Mutating a nanobody against a Pseudomonadota regulatory protein

The target is a regulatory protein from Pseudomonadota, possibly a single domain of it: MRYSPEALMAFVETVSCGSFSAAARRLRKSQSTISTAIAHLEADLGFSLFDRSSRQPVLTEEGKRVLSYVQAILSASDRLDEVALTLSGETEARLTFVLSDTLHPDSLEELMVAV

The starting nanobody, numbered sequentially along its chain, is: QVQLQESGGGLVMTGGSLRLSCAVSGRTFIIFGMAWFRQAPGKEREFVSGMLFRNGDSYSADSVKDRFTISRDKTKNTVYLQMNSLKPEDTAVYYCAASNEVYDTVEEFVKNVRYWGQGTQVTVSS

In silico complex, binder last:
């Protein structure tokens, strides 16, 4: 993937906060880190996401058009994390259940059929 | 996936104040605007107040504009509705609503809210 997850998050959070400084505080980064990450993303995309001619960053028309795609990438990443946590938890729960049922062999066999 | 959780509702006397909060949860949920709606028994849900996050534009319904203020902490996923000078006609279930899309006006945003909280009851007694 050409685009760093950090830069994508910096972009979306800046739109949501309305300023680089507020996004930096929310992401626990310096403002220069946020601004640099976004500038790198703009270079990779080949167009500006923010107009910096005023004190507050103004989302460009190109930025509006790509925003939904960036959100989709970030959402998919978070869903992967959720699934990974579920699968790790299921593995531990399955092991715990098998160990707790060792005193009753017939119950273990019935459980194996149900699973 | 996306959860909005209202809080701060309750029973209050006429002339009193309440502050509602709406917390946004879920790591996949980034919002760009938030609105409050309310619904009294037997009535349609109505717009109360809304805000676009990117530029701070806000708008409130005429019936509440002098008494209710929408606000947020730019660094948190929490939005507030300060309700002052409450009247019995303000009795309703209050809902927060949000969108993960960017709009140019509060009017456009309000027509396109996509996510709803479960509501919090506000009761104003005389």
């Amino acid at each position: 993937m050409r685009y760093s997850p950090e830069a994508l998050m910096a972009f979306v959070e800046t739109v949501s906060c309305g300023s680089f400084s507020a996004a930096a505080r929310r992401l626990r980064k310096s403002q220069s880190t946020i601004s640099t990450a976004i500038a790198h993303l703009e270079a990779d995309l080949g167009f500006s996401l923010f107009d910096r001619s005023s004190r507050q960053p103004v989302l460009t028309e190109e930025g509006k058009r790509v925003l939904s795609y960036v959100q989709a990438i970030l959402s998919a990443s978070d869903r992967l994390d959720e699934v990974a946590l579920t699968l790790s938890g299921e593995t531990e729960a399955r092991l715990t259940f098998v160990l707790s049922d060792t005193l009753h062999p017939d119950s273990l066999e019935e459980l194996m059929v149900a699973v | 996936q996306v959860q909005l959780q209202e809080s701060g509702g309750g029973l209050v006397m006429t002339g009193g104040s309440l502050r509602l909060s709406c917390a946004v949860s879920g790591r996949t949920f980034i919002i760009f605007g938030m609105a409050w709606f309310r619904q009294a028994p037997g009535k349609e849900r109505e717009f109360v107040s809304g805000m676009l996050f990117r530029n701070g534009d806000s708008y409130s319904a005429d019936s509440v504009k002098d008494r209710f203020t929408i606000s947020r902490d730019k660094t948190k996923n929490t939005v507030y509705l300060q309700m002052n000078s409450l009247k019995p006609e303000d009795t309703a279930v209050y809902y927060c609503a949000a969108s993960n899309e960017v709009y140019d006006t509060v009017e456009e945003f309000v027509k396109n809210v996509r996510y709803w909280g479960q509501g919090t009851q506000v009761t104003v007694s005389s």

All structures and binding effects here are a prediction model's presumably reasonable estimates, and none has been measured.

Trial 1 makes Thr28Asn/Asn100Thr in the binder's CDR1 and CDR3, and predicted binding is essentially unchanged. Both mutations exchange small polar side chains, and neither design docks convincingly. The starting sequence remains the template, the best design so far.

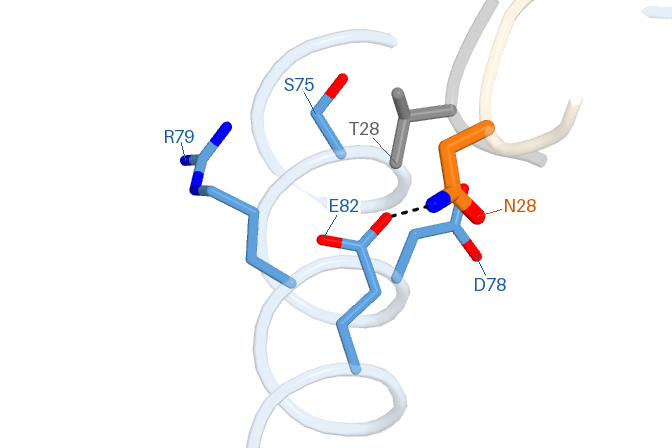
Thr28Asn, with the old side chain in gray, the new one in orange, and target residues Ser75, Asp78, Arg79 and Glu82 in blue. Each close-up shows one of several predicted models, with close polar atoms joined by dashes; the text follows the consensus of the predictions, so the two can differ.

Trial 2, Thr28Ile/Arg54Tyr, also leaves predicted stability about where it was. A hydrophobic side chain in CDR1 and an aromatic one in CDR2 give no reliable pose, so neither is kept.

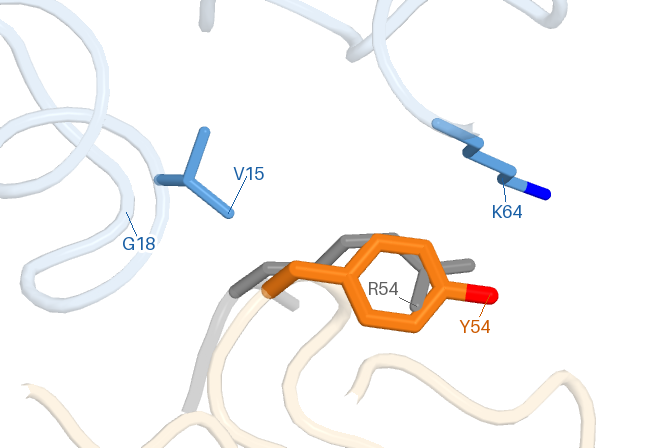
Arg54Tyr, with target residues Val15, Gly18 and Lys64.

In trial 3, Phe32Tyr in CDR1 makes no appreciable difference to predicted binding. The tyrosine lies against target Val15, Ser16, Leu67 and Gln71 and hydrogen-bonds to Gln71. These contacts look plausible but bring no advantage over the poorly defined template, which stays.

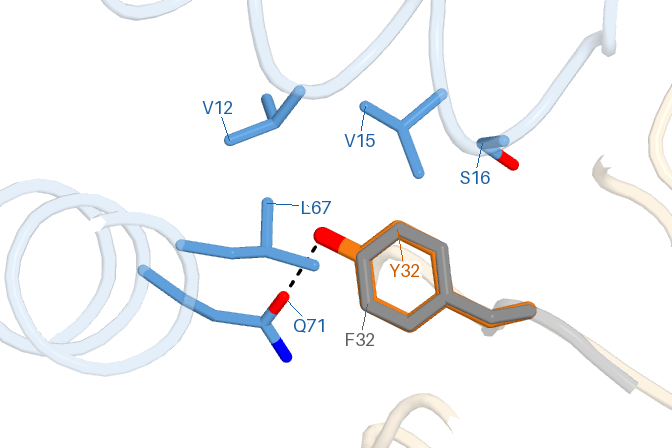
Phe32Tyr, with target residues Val12, Val15, Ser16, Leu67 and Gln71.

The trial 4 variant, Phe32Leu/Phe53Thr, is predicted to bind more weakly. It gives up an aromatic ring in both CDR1 and CDR2, but without a trustworthy pose no particular contact explains the loss.

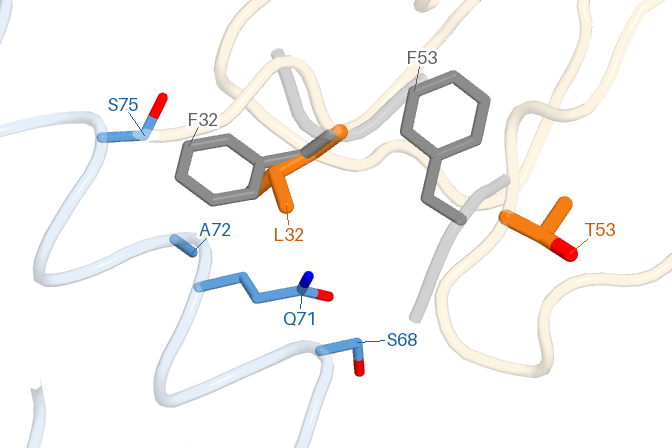
Phe32Leu/Phe53Thr, with the old binder overlaid on the new pose beside target Ser68, Gln71, Ala72 and Ser75.

Trial 5, Ile30Trp/Arg54Tyr, is predicted to stabilize the complex greatly. The binder now has a defined pose on the target's helices. Its Trp30 packs against target Met9, Val12, Ser16, Gln71 and Leu74 and hydrogen-bonds to Glu13, a setting that suits a broad nonpolar ring carrying one NH donor. Its Tyr54 rests on target Leu59 and Lys64. The same tyrosine brings no gain in trial 2, which points toward the tryptophan, although neither trial isolates it. Both mutations enter the template.

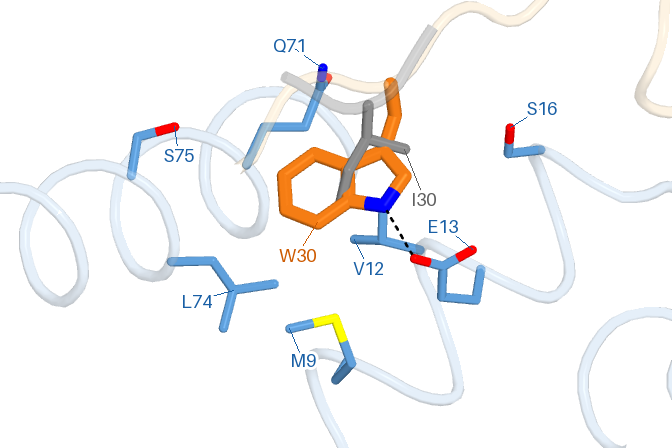
Ile30Trp, with target residues Met9, Val12, Glu13, Ser16, Gln71 and Leu74.

With Phe53Val/Val102Pro, trial 6 is predicted to destabilize the complex severely. In the template, Phe53 only grazes target residues 15 to 18, while Val102 in CDR3 packs against target Lys64 and Leu67. The variant has no dependable pose. Proline may distort CDR3, but the lost ring could matter too.

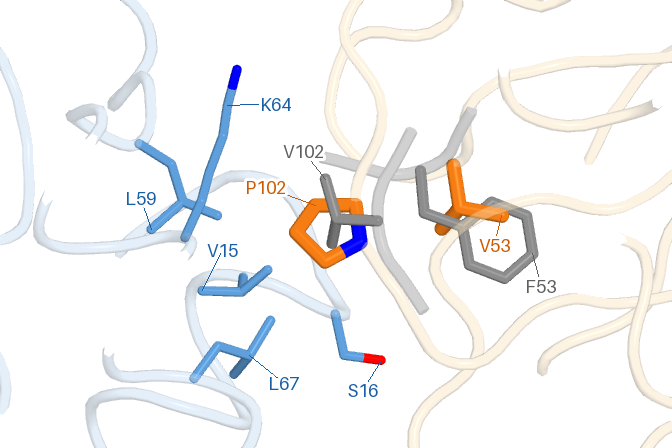
Phe53Val/Val102Pro, with target residues Val15, Ser16, Leu59, Lys64 and Leu67.

Trial 7 makes Tyr54Glu alone, and the nanobody is predicted to bind far more weakly. The pose that held the ring against target Leu59 and Lys64 becomes uncertain. A carboxylate is probably costly to bury on this partly hydrophobic patch, even with a lysine nearby.

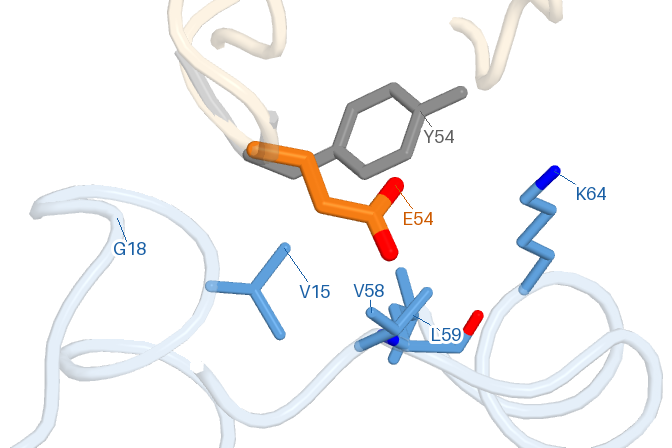
Tyr54Glu, overlaid on the template's pose beside target Val15, Gly18, Val58, Leu59 and Lys64.

In trial 8, Asn100Ile/Glu101Arg in CDR3 is predicted to stabilize the complex. Where the binder's Asn100 only brushed target Gln71, Ile100 makes a backbone hydrogen bond to it, while position 101 has no persistent contact before or after. Binder Tyr54 gains packing on target Val15, though hydrogen bonds from binder Thr28 and Asn77 to target Asp78 and Arg26, respectively, are lost. Either a shift in the loop or the charge reversal could be responsible, and both mutations are carried forward.

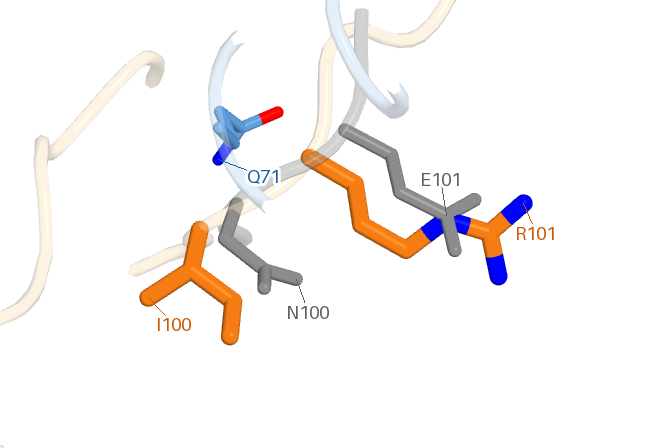
Asn100Ile/Glu101Arg, with target residue Gln71.

Trial 9 introduces Thr28Arg, and this design is predicted to bind more tightly. The threonine hardly reached target Ser75 and Asp78, whereas the arginine lies along Asp78 and Arg79 and forms salt bridges with Asp78 and Glu82. Pairing with two carboxylates a helical turn apart apparently outweighs repulsion from target Arg79. Arg28 joins the template.

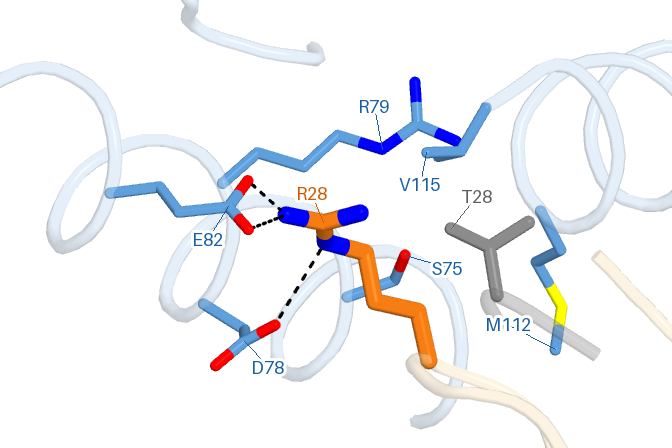
Thr28Arg, with target residues including Ser75, Asp78, Arg79 and Glu82.

For trial 10, Trp30Ile/Ile100Asn, the prediction is a much less stable complex. Binder Ile30 touches only target Val12 and Glu13, losing the indole's hydrogen bond and its packing on Met9, Ser16, Gln71 and Leu74. A new contact between binder Phe32 and target Val12 does not compensate. Binder Asn100 keeps the backbone bond to target Gln71, so the missing tryptophan is the likelier cause, though both reversions come together.

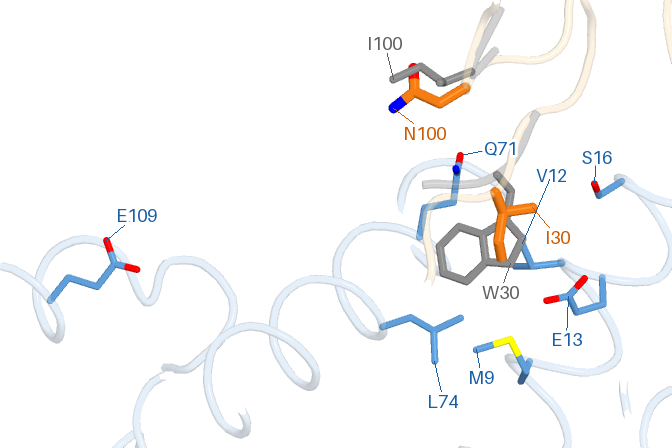
Trp30Ile/Ile100Asn, with target residues Met9, Val12, Glu13, Ser16, Gln71 and Leu74.

Trial 11, Tyr54Gln, is predicted to bind about as tightly as the template, which keeps its tyrosine. The ring packed against target Val15, Leu59 and Lys64, while glutamine merely skims Val15 and Gly18. That packing therefore seems dispensable, and the penalty for the similarly sized glutamate in trial 7 more likely reflects charge.

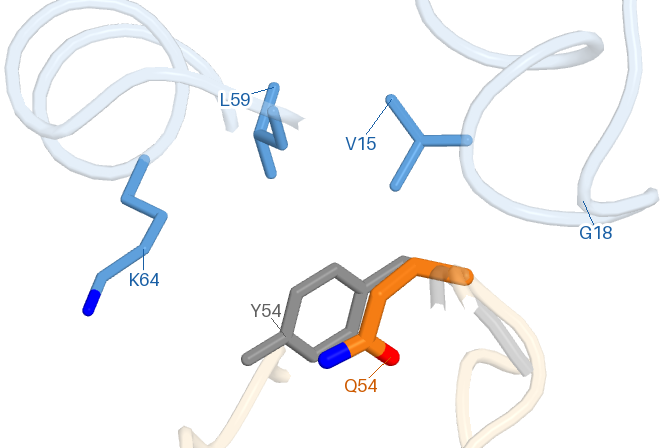
Tyr54Gln, with target residues Val15, Gly18, Leu59 and Lys64.

In trial 12, Arg101Tyr is predicted to destabilize the complex sharply. Neither side chain holds a steady contact with the target, and the only loss is binder Tyr54's packing on target Val15, so the contacts do not explain so large an effect. The arginine may act through longer-range electrostatics or the shape of CDR3.

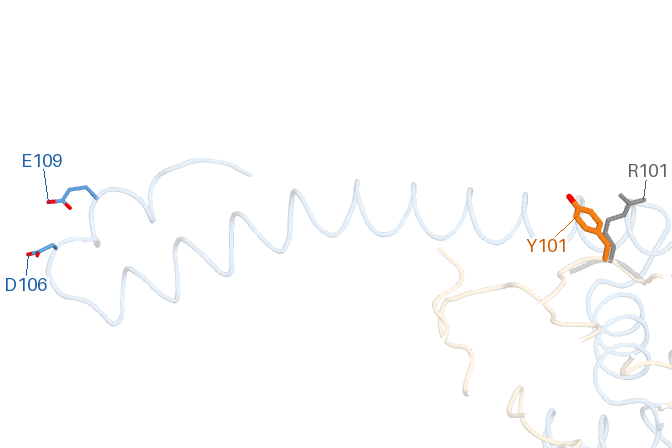
Arg101Tyr, with target residues Asp106 and Glu109.

Trial 13 combines Phe32Tyr/Tyr54Phe, giving a design predicted to bind much more weakly. Binder Tyr32 keeps its packing and adds a hydrogen bond to target Gln71, while binder Ile100 loses its backbone bond to that residue. Binder Phe54 leaves target Lys64 and spreads onto Thr14, Gly18, Phe50, Pro57 and Val58, and its CDR2 neighbors gain contacts too. The rearrangement may carry strain or desolvation costs, but neither mutation can be singled out.

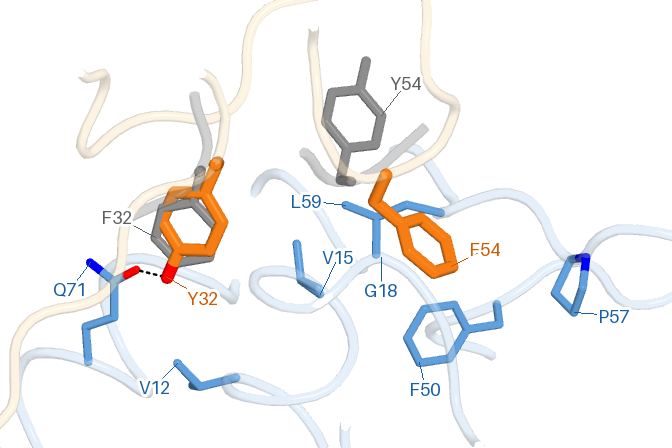
Phe32Tyr/Tyr54Phe, with target residues including Val15, Phe50, Pro57, Leu59 and Gln71.

Phe53Val/Asn55Gln, in trial 14, is predicted to destabilize the complex substantially. The phenylalanine's light contact with target residues 15 to 18 shrinks to Ser16 alone, and binder position 55 has no stable partner either way. Even relief of a like-charge approach between binder Arg72 and target Arg26 does not offset the loss. The contacts explain little here, though Phe53 may help shape CDR2.

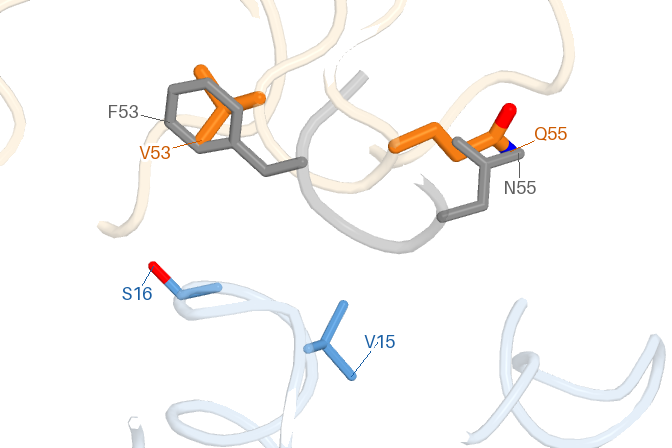
Phe53Val/Asn55Gln, with target residues Val15 and Ser16.

Trial 15 makes Arg28Ile/Phe53Met, and the variant is predicted to bind far more weakly. Isoleucine still touches target Asp78 but cannot form the salt bridges to Asp78 and Glu82, while methionine grazes the same residues as the phenylalanine did. Lost charge pairing is the simplest reading, although a cost at binder position 53 cannot be excluded.

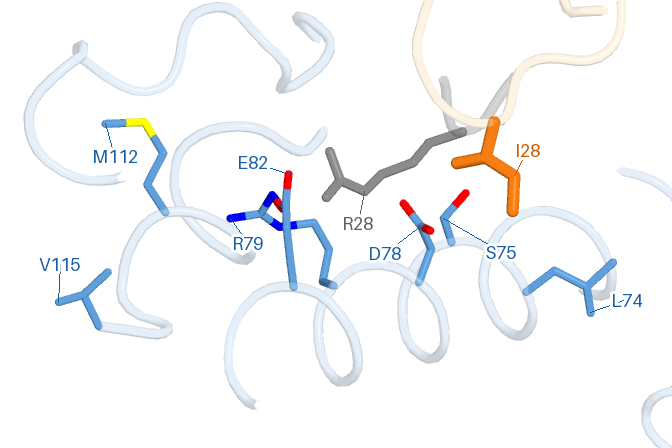
Arg28Ile, with target residues including Ser75, Asp78, Arg79 and Glu82.

The best design is the template from trial 9, carrying Thr28Arg/Ile30Trp/Arg54Tyr/Asn100Ile/Glu101Arg. It has a confidently modelled interface and is predicted to bind far more tightly than the starting nanobody: QVQLQESGGGLVMTGGSLRLSCAVSGRRFWIFGMAWFRQAPGKEREFVSGMLFYNGDSYSADSVKDRFTISRDKTKNTVYLQMNSLKPEDTAVYYCAASIRVYDTVEEFVKNVRYWGQGTQVTVSS

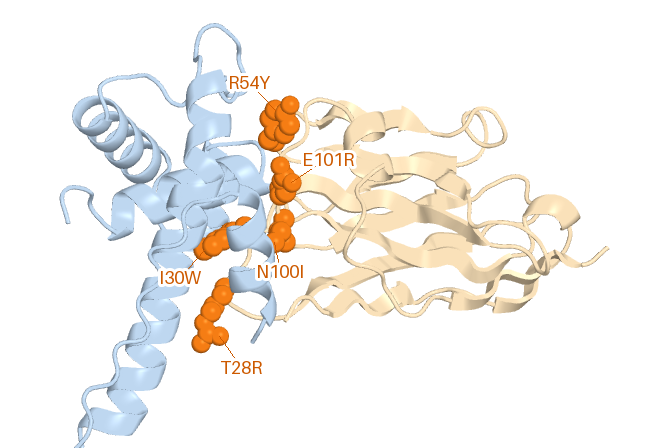
The final complex, with the target in pale blue, the binder in pale orange and the mutated side chains as orange spheres.

The predictions favor a binder that meets this target's helices chiefly through CDR1. That means a large aromatic with a hydrogen-bond donor at position 30, Phe32 against target Val15 and Leu67, and arginines at 27 and 28 facing target Asp78 and Glu82. In CDR3 they favor Ile100 together with Arg101, in a pose where binder Val102 packs on target Lys64 and Leu67 and binder Asp104 pairs with that lysine. The framework adds hydrogen bonds, from Arg72 to the backbone of target Ser16 and Cys17, and from the backbone of Lys74 and Thr75 to target Arg26.

In CDR2, position 54 accepts neutral tyrosine or glutamine, and Phe53 is best retained, since every variant replacing it fares worse, albeit always with a second mutation. The predictions argue against an acid at binder position 54, tyrosine at 101, the Phe32Tyr/Tyr54Phe pair and, less certainly, a smaller residue at 30, loss of the positive charge at 28 or proline at 102.